The target was a DUF6275 family protein from Weissella confusa, or possibly one domain of it. Its binding site lay mainly on beta strands and the loops beside them, and the binder was a 91-residue miniprotein. All structures and effects described here came from a prediction model, and real binding may differ.

Target sequence: MDAQKFINKAKRHIEYKTDVYEDDQFVVWQSKFLQNNKALISWIGTGMILVDGVERNVDYVEATYDVDKDEFYFDWYAKEANEAVKL

Starting binder sequence: MERVEIRLPNGRYVIIEKGPDRVTLFVRDGEGENLFQANRLPPRERLLEHADHLRRTTDDPVVVEGFASVILAGEGLSLEEAARRVARAAQ

Predicted starting complex, target first:
Amino acid sequence: MDAQKFINKAKRHIEYKTDVYEDDQFVVWQSKFLQNNKALISWIGTGMILVDGVERNVDYVEATYDVDKDEFYFDWYAKEANEAVKL
Amino acid sequence: MERVEIRLPNGRYVIIEKGPDRVTLFVRDGEGENLFQANRLPPRERLLEHADHLRRTTDDPVVVEGFASVILAGEGLSLEEAARRVARAAQ
């Protein structure tokens, strides 16, 4: 898919799912190989999605377009824990 | 705004741009199509999460070098060296 068209479609779907506005979404990186696309898209703060009726926090997403299937995949990510220690 | 462009023998080109609050890198084909883009604009606090995600999920040298190069350029690496790293991966 055209790279800008892919990003526009991905951001719109992310806004629909998370209520994070498109203008608050940042493309960390994107790539195109032949007509397949992938991107890491992130935002400030946390978003929310419903998974089987359960709200889950989401911080960033990996979006993929598979040209052979004409399908988008969204892999949702959130930081679970963080720790800083001196040993 | 600082900008470097390197044209590759295969017709692709690498562009890196550094502004006050962002660094952006492109790899484009001879027709101007974006084959790759990386940005150092997202909040700095997510930088380690994005680096860790990348390390677990891909070994595509353009993606690895492109993301690393925008990070390093934001930390003071020259844009020429950052672009050269990506140019080697993109050939």

The binder's fourth strand paired with the target strand running from Val27 to Lys32, through backbone hydrogen bonds from binder Leu35, Gln37 and Asn39. The loop that followed passed over target Phe26, and the binder's first helix lay across target Leu40, Tyr60 and Tyr77. Each variant below carried several binder mutations and was compared with the working design, the best one up to that point.

Variant E33T/R46M/F67Y changed two charged residues and an aromatic one. Binder Glu33 had formed a salt bridge with target Lys32, and Phe67 had rested on target Val28. Arg46 had paired with target Asp59 and hydrogen-bonded to the backbone of target Trp43 and Gly45. Predicted binding was greatly reduced, and the model could not place the binder reliably. Methionine can supply neither arginine's charge nor its side-chain hydrogen bonds, which was one plausible cost.

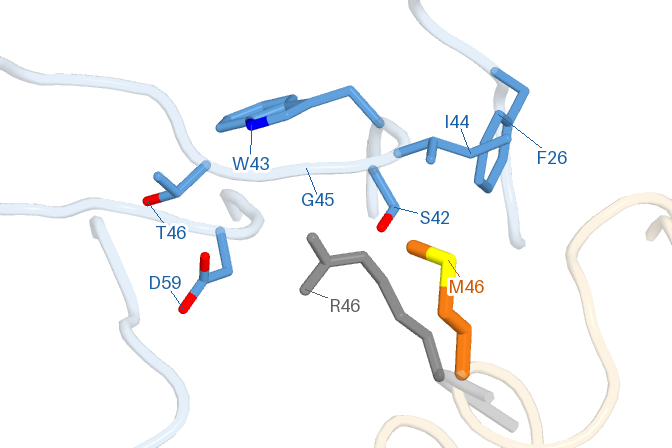
R46M near target Trp43, Gly45 and Asp59, with the old side chain in gray, the new one in orange and target residues in blue. These views use one predicted model apiece and draw its polar contacts as dashes; the description keeps to bonds found in a majority of the models.

In E33Q/L54F, binder Glu33, the partner of target Lys32, became neutral, and Leu54, which touched target Trp29, became aromatic. Computed binding went down sharply, with no dependable docking. Glutamine keeps glutamate's shape but cannot form a salt bridge, and phenylalanine may have been too bulky.

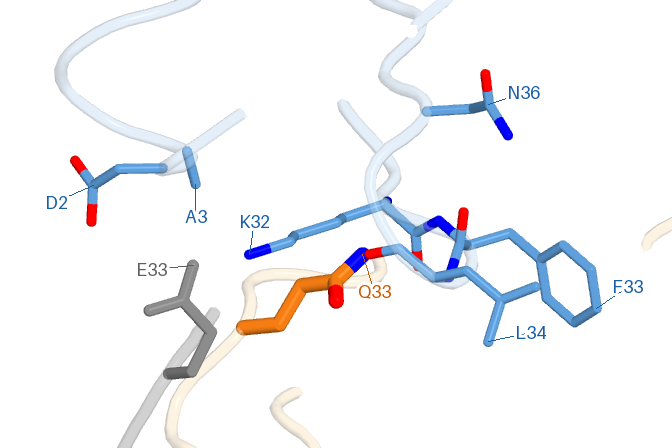
E33Q near target Asp2 and Lys32, with the variant superimposed on the earlier pose.

F36Q/A38G/P43K altered binder Phe36, which covered target Trp29, Gln30 and Ser31; Ala38, which grazed target Val28 and Trp29; and Pro43, which lay against target Phe26 and Ile44. The variant was far inferior by the score, and its placement was uncertain. Losing an aromatic ring while adding a flexible glycine may have undermined the pairing strand.

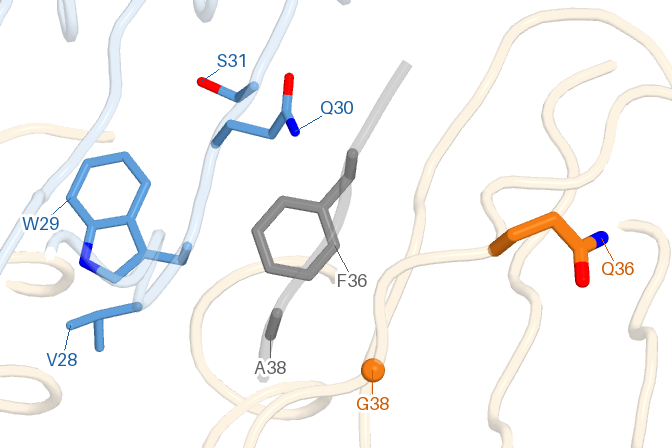
F36Q and A38G beside target Val28 to Ser31, overlaid on the earlier pose.

E49R/F67R put arginine in place of binder Glu49, which was salt-bridged to target Lys79, and Phe67, the neighbor of target Val28. Predicted binding fell steeply, and no trustworthy complex emerged. One arginine would have faced a like charge and the other a hydrophobic patch, both probably unfavorable.

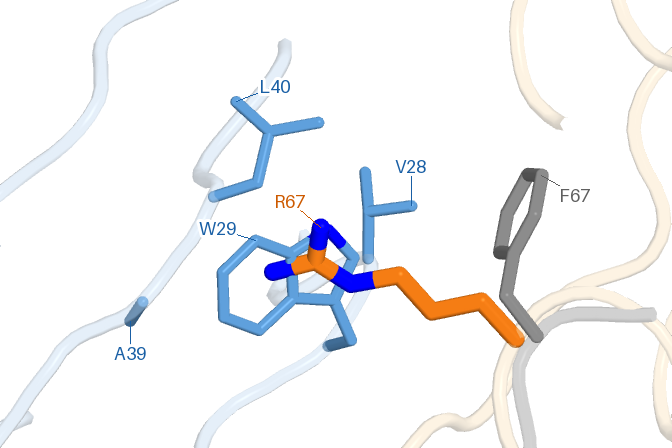
F67R near target Val28, Trp29 and Leu40, shown in the earlier pose.

Variant P43V/E49S/H50K/L54Y replaced the binder residues touching target Phe26 (Pro43), Lys79 (Glu49) and Trp29 (Leu54). It also replaced His50, which sat among target Val28, Leu40 and Tyr60 and hydrogen-bonded to target Ser42. Computed binding dropped heavily, leaving the binder's position unresolved. A flexible, charged lysine seemed a poor substitute for a ring in that largely nonpolar setting, though any of the mutations could have contributed.

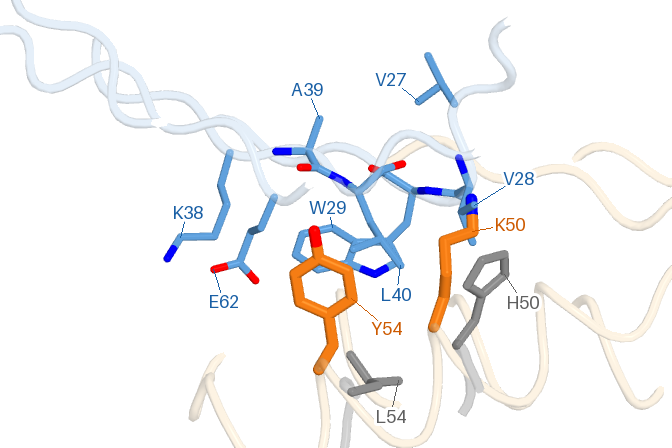
H50K and L54Y near target Val28, Trp29 and Leu40, superimposed on the earlier pose.

E33L/E49D changed the two binder glutamates that paired with target Lys32 and Lys79. Predicted binding was reduced, and again the docking was unreliable. Leucine removed one charge, while aspartate kept the other on a side chain that may have been too short.

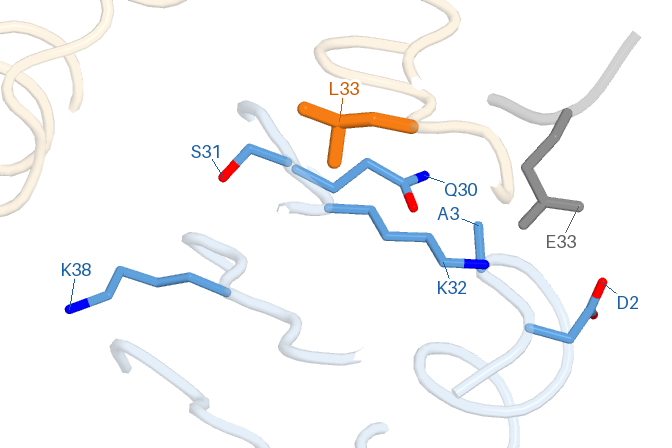
E33L near target Lys32, overlaid on the earlier pose.

L35F/F36D/A38P/L54S concentrated on the pairing strand. Binder Leu35 had made a backbone hydrogen bond with target Lys32, while Phe36, Leu54 and, faintly, Ala38 had touched target Trp29. By the score this variant was much inferior, and the model found no convincing arrangement. Proline tends to disrupt strands, and aspartate would have put a charge where a ring had packed.

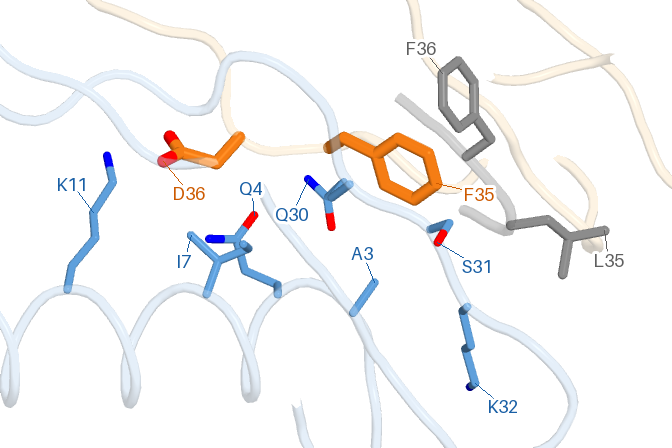
F36D and L35F beside target Gln30, Ser31 and Lys32, shown in the earlier pose.

In E33K/P42I/F67K, the residues replaced were the binder's contacts with target Lys32, Phe26 and Val28, respectively. Computed binding went far down, without a credible pose. Lys33 would probably have repelled target Lys32, and Lys67 would have brought charge to a nonpolar surface.

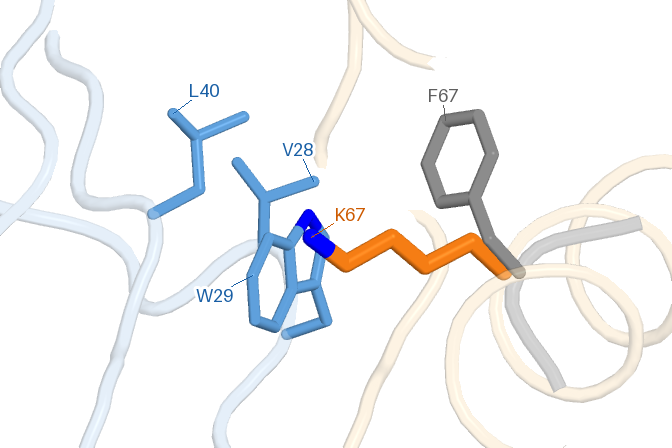
F67K near target Val28 and Trp29, superimposed on the earlier pose.

N34L/R44D/E45D changed three binder loop residues. Asn34 had only brushed target Ala3 and Lys32, and neither Arg44 nor Glu45 had made a lasting contact. Predicted binding was greatly improved, and this became the working design. Leu34 now lay against target Ala3 and Gln30, while both aspartates stayed clear of the target. Binder Pro42 lost its contact with target Phe26, and Glu49 its salt bridge with target Lys79. The added nonpolar packing was a likely benefit, although the loop's altered charge may also have mattered.

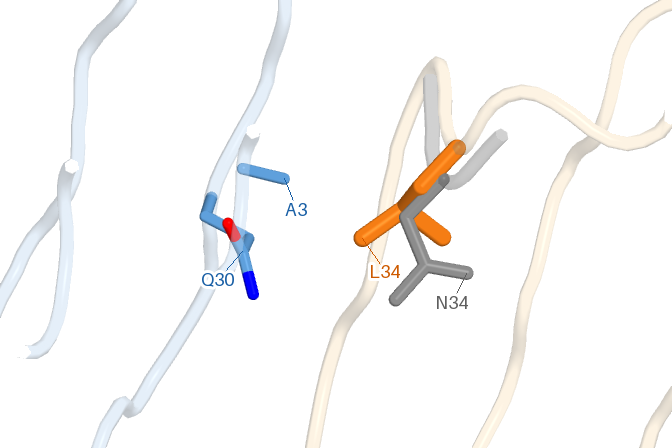
N34L with target Ala3 and Gln30.

Q37R/E49L replaced binder Gln37, which held target Gln30 through backbone and side-chain hydrogen bonds, and Glu49, now resting on target Tyr60 and Lys79. The variant was inferior by the score. Arg37 kept those bonds and also reached target Val27, and Leu49 kept both neighbors. Elsewhere the binder gained contacts with target Phe33 but lost the links from its Glu33 to target Lys32, His50 to target Tyr60 and His53 to target Glu62. Those losses may have outweighed the gains.

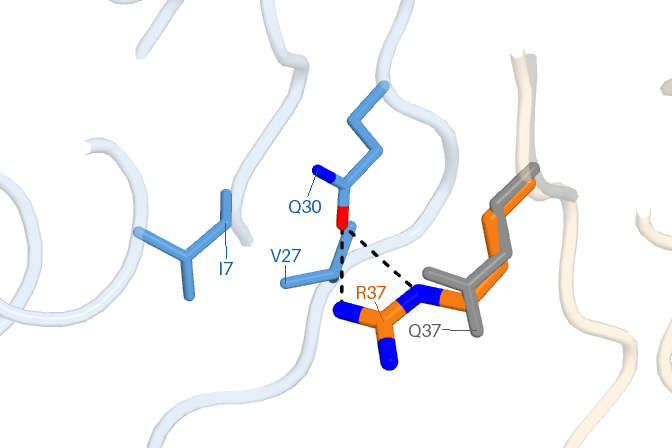
Q37R with target Val27 and Gln30.

Variant A38Y/L41V/R46I/E49Y altered binder Ala38, at the fringe of target Val28 and Trp29; Leu41, on target Phe26; Arg46, bonded to target Asp59 and nearby backbone; and Glu49, on target Tyr60 and Lys79. Predicted binding was sharply reduced, and the complex could not be modelled with confidence. Isoleucine could not reproduce arginine's polar network, and the tyrosines may have crowded the interface.

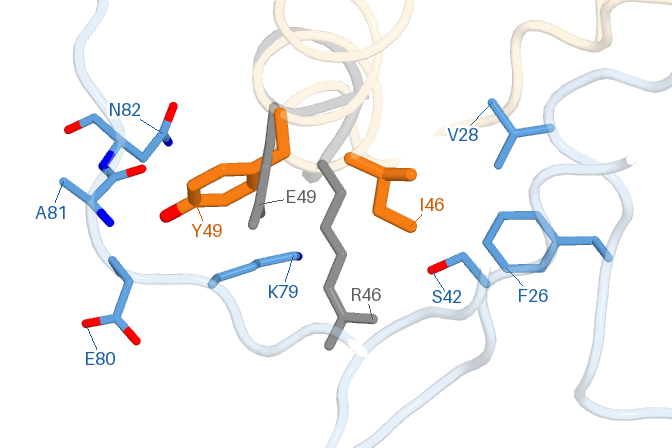
R46I and E49Y near target Phe26, Ser42 and Lys79.

L34Y/F36Y/A38I/L54F enlarged four binder residues. Leu34 had touched target Ala3 and Gln30, while Phe36, Leu54 and, marginally, Ala38 had surrounded target Trp29. Computed binding went down a long way. Ile38 gained packing against that tryptophan, but Tyr36 and Phe54 lost it, and Tyr34 only skimmed the target. Binder Arg46, His50 and His53 each lost a contact too, suggesting that the extra bulk disturbed the fit.

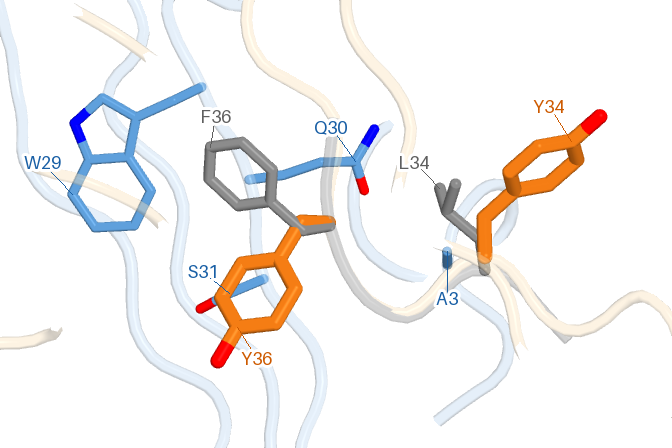
F36Y and L34Y with target Ala3, Trp29, Gln30 and Ser31.

P43E/A68R changed binder Pro43 and Ala68, neither of which consistently touched the target in the working design. The variant was superior by the score and was carried forward. Glu43 and the neighboring Asp44 now met target Phe26, while Arg68 made no regular contact. Binder Leu35 and Phe36 picked up target Phe33, although His53 lost its hydrogen bond to target Glu62. Removing the proline may have let the loop settle closer, but its effect was not isolated.

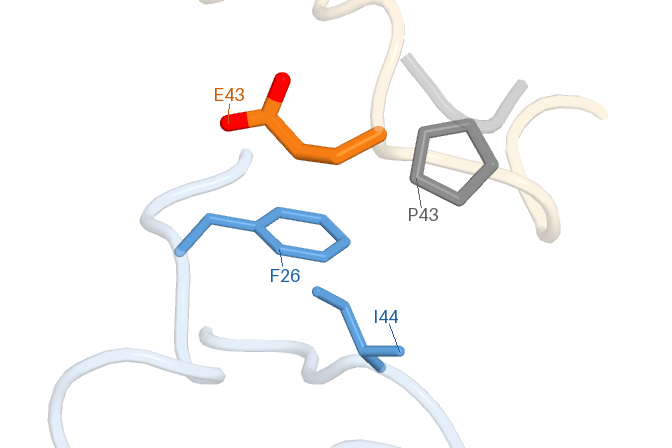
P43E with target Phe26 and Ile44.

In F36Q/H50Y/D60V, binder Phe36 had covered target Trp29, Ser31 and Phe33, and Asp60 had grazed the last of these. His50 had contacted target Val28, Leu40, Ser42 and Tyr60. Predicted binding was much reduced. The binder shifted, Gln36 and Val60 made no lasting contacts, and Tyr50 kept only target Val28. Binder Glu43 and Asp44 also left target Phe26. Tyrosine was probably too large for the histidine's place, and glutamine a poor replacement for an aromatic face.

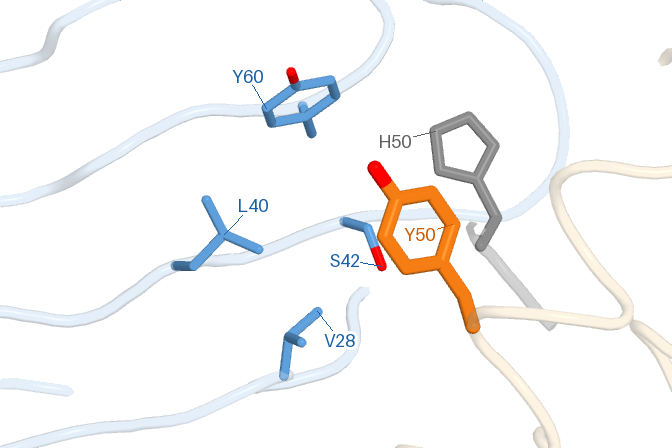
H50Y with target Val28, Leu40, Ser42 and Tyr60, with the previous binder superimposed on the new pose.

L34K/L35R/R56I replaced binder Leu34, by now only lightly touching target Ala3, Gln30 and Lys32; Leu35, bonded to the backbone of target Lys32 and resting on target Phe33; and Arg56, at the edge of target Tyr60. Computed binding declined steeply, and the docking became uncertain. Two new positive charges close to target Lys32 were a plausible cause.

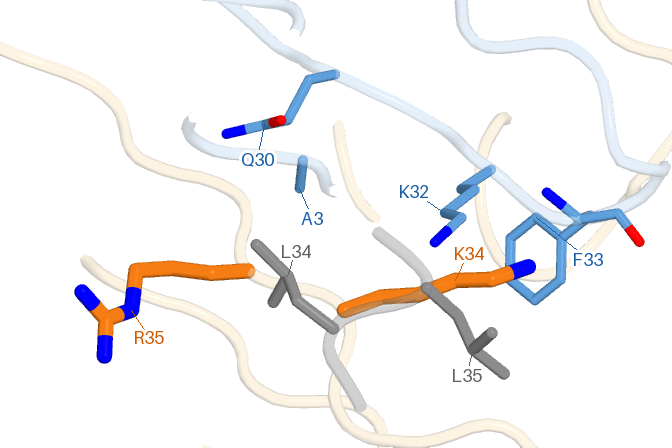
L35R and L34K near target Gln30, Lys32 and Phe33, overlaid on the earlier pose.

Variant L34N/D44R/F67M restored two starting residues and changed a third. Binder Leu34 had lain loosely by target Ala3, Gln30 and Lys32, Asp44 on target Phe26, and Phe67 on target Val28. It was far inferior by the score. Asn34 merely brushed target Lys32, though Arg44 added target Ile44 and Met67 added target Trp29. Binder Gln37 lost its side-chain hydrogen bond to target Gln30, and Glu43 left target Phe26. The result supported the value of Leu34, Asp44 or both, without separating them from the methionine's effect.

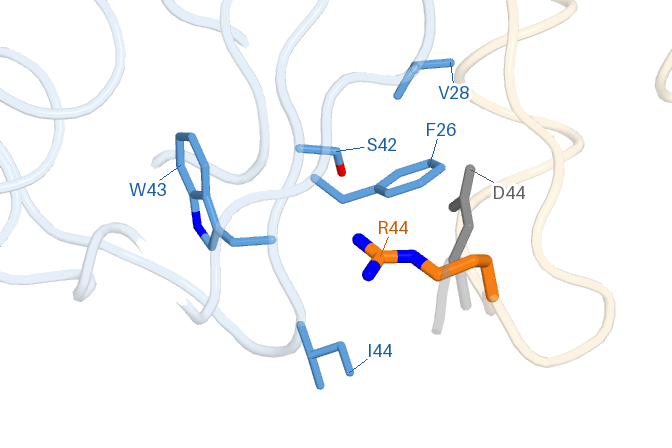
D44R with target Phe26 and Ile44.

E43Y/E49T exchanged the binder glutamates lying against target Phe26 and Lys79. Predicted binding dropped substantially. Tyr43 scarcely reached the phenylalanine, while Thr49 still touched the lysine. Losing two negative charges may have mattered, but the small contact changes did not explain so large a fall.

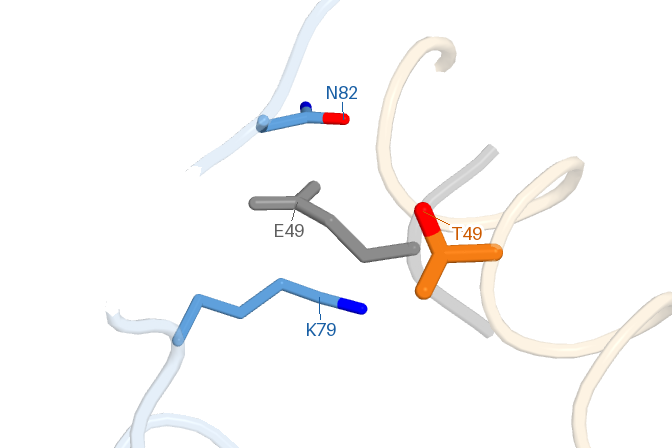
E49T with target Lys79 and Asn82.

R12N/L54A/F67Y/S69A changed binder Arg12, which touched target Phe33; Leu54, now only just reaching target Trp29; Phe67, on target Val28; and Ser69, which had no regular partner. Computed binding went up, and the variant became the working design. Tyr67 and Ala54 kept their predecessors' contacts, and neither Asn12 nor Ala69 engaged the target. The binder let go of target Phe33, but its Arg46 gained a hydrogen bond to target Ser42, and Glu49 one to target Tyr60. A smaller residue at 54 may have let the helix seat better, though no single mutation could be credited. F67Y had also appeared in the first variant, so that loss probably owed more to E33T or R46M.

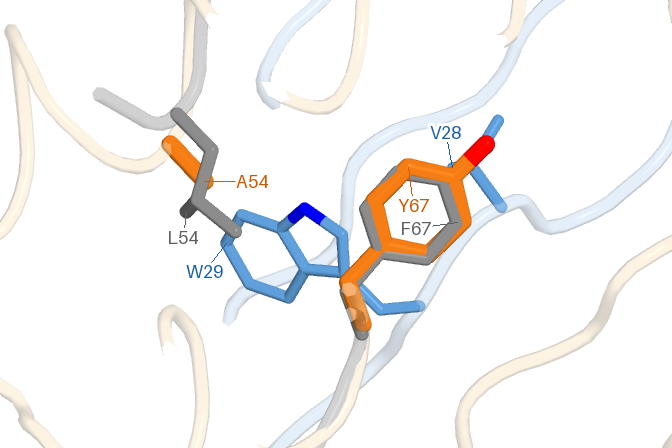
F67Y and L54A with target Val28 and Trp29.

That design was the best overall, with a confidently modelled interface and predicted binding far above the start. It carried R12N/N34L/P43E/R44D/E45D/L54A/F67Y/A68R/S69A.

Final binder sequence: MERVEIRLPNGNYVIIEKGPDRVTLFVRDGEGELLFQANRLPEDDRLLEHADHARRTTDDPVVVEGYRAVILAGEGLSLEEAARRVARAAQ

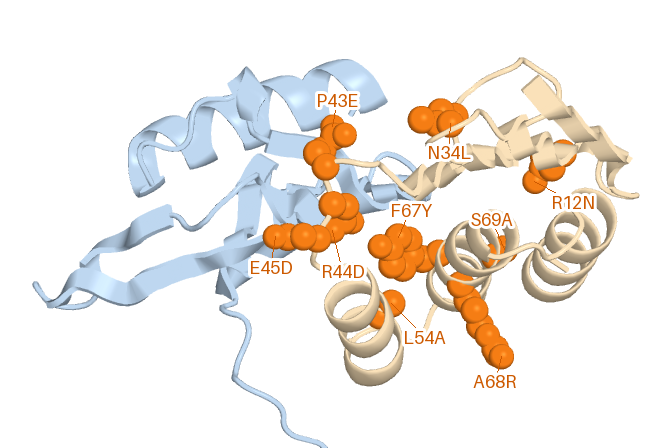
The final complex, with the target in pale blue, the binder in pale orange and side chains that differ from the start as orange spheres.

Because mutations always came in groups, the lessons for single positions remained inferences. The predictions favored an intact pairing strand at binder positions 35 to 39, with Phe36 against target Trp29, Gln37 bonded to target Gln30 and a small residue at 38. Just before it, they favored Glu33 opposite target Lys32 and leucine at 34. In the following loop, they favored Leu41 and acidic residues at 43 and 44 around target Phe26, with Arg46 tying together target Ser42, Asp59 and the nearby backbone. On the helices, the preferred set was Glu49 by target Tyr60, histidines at 50 and 53 over target Leu40 and Tyr60, a compact nonpolar residue at 54, and an aromatic ring at 67 on target Val28.

The predictions disfavored variants that put positive charge near target Lys32, Lys79 or Val28, placed proline or glycine in the pairing strand, or added aromatic bulk at binder positions 34, 50 or 54. Every variant that replaced binder Glu33, Phe36, Arg46, Glu49 or His50 had lower predicted binding, whereas the computed gains came from variants that mostly changed residues with few or no contacts and left those five in place.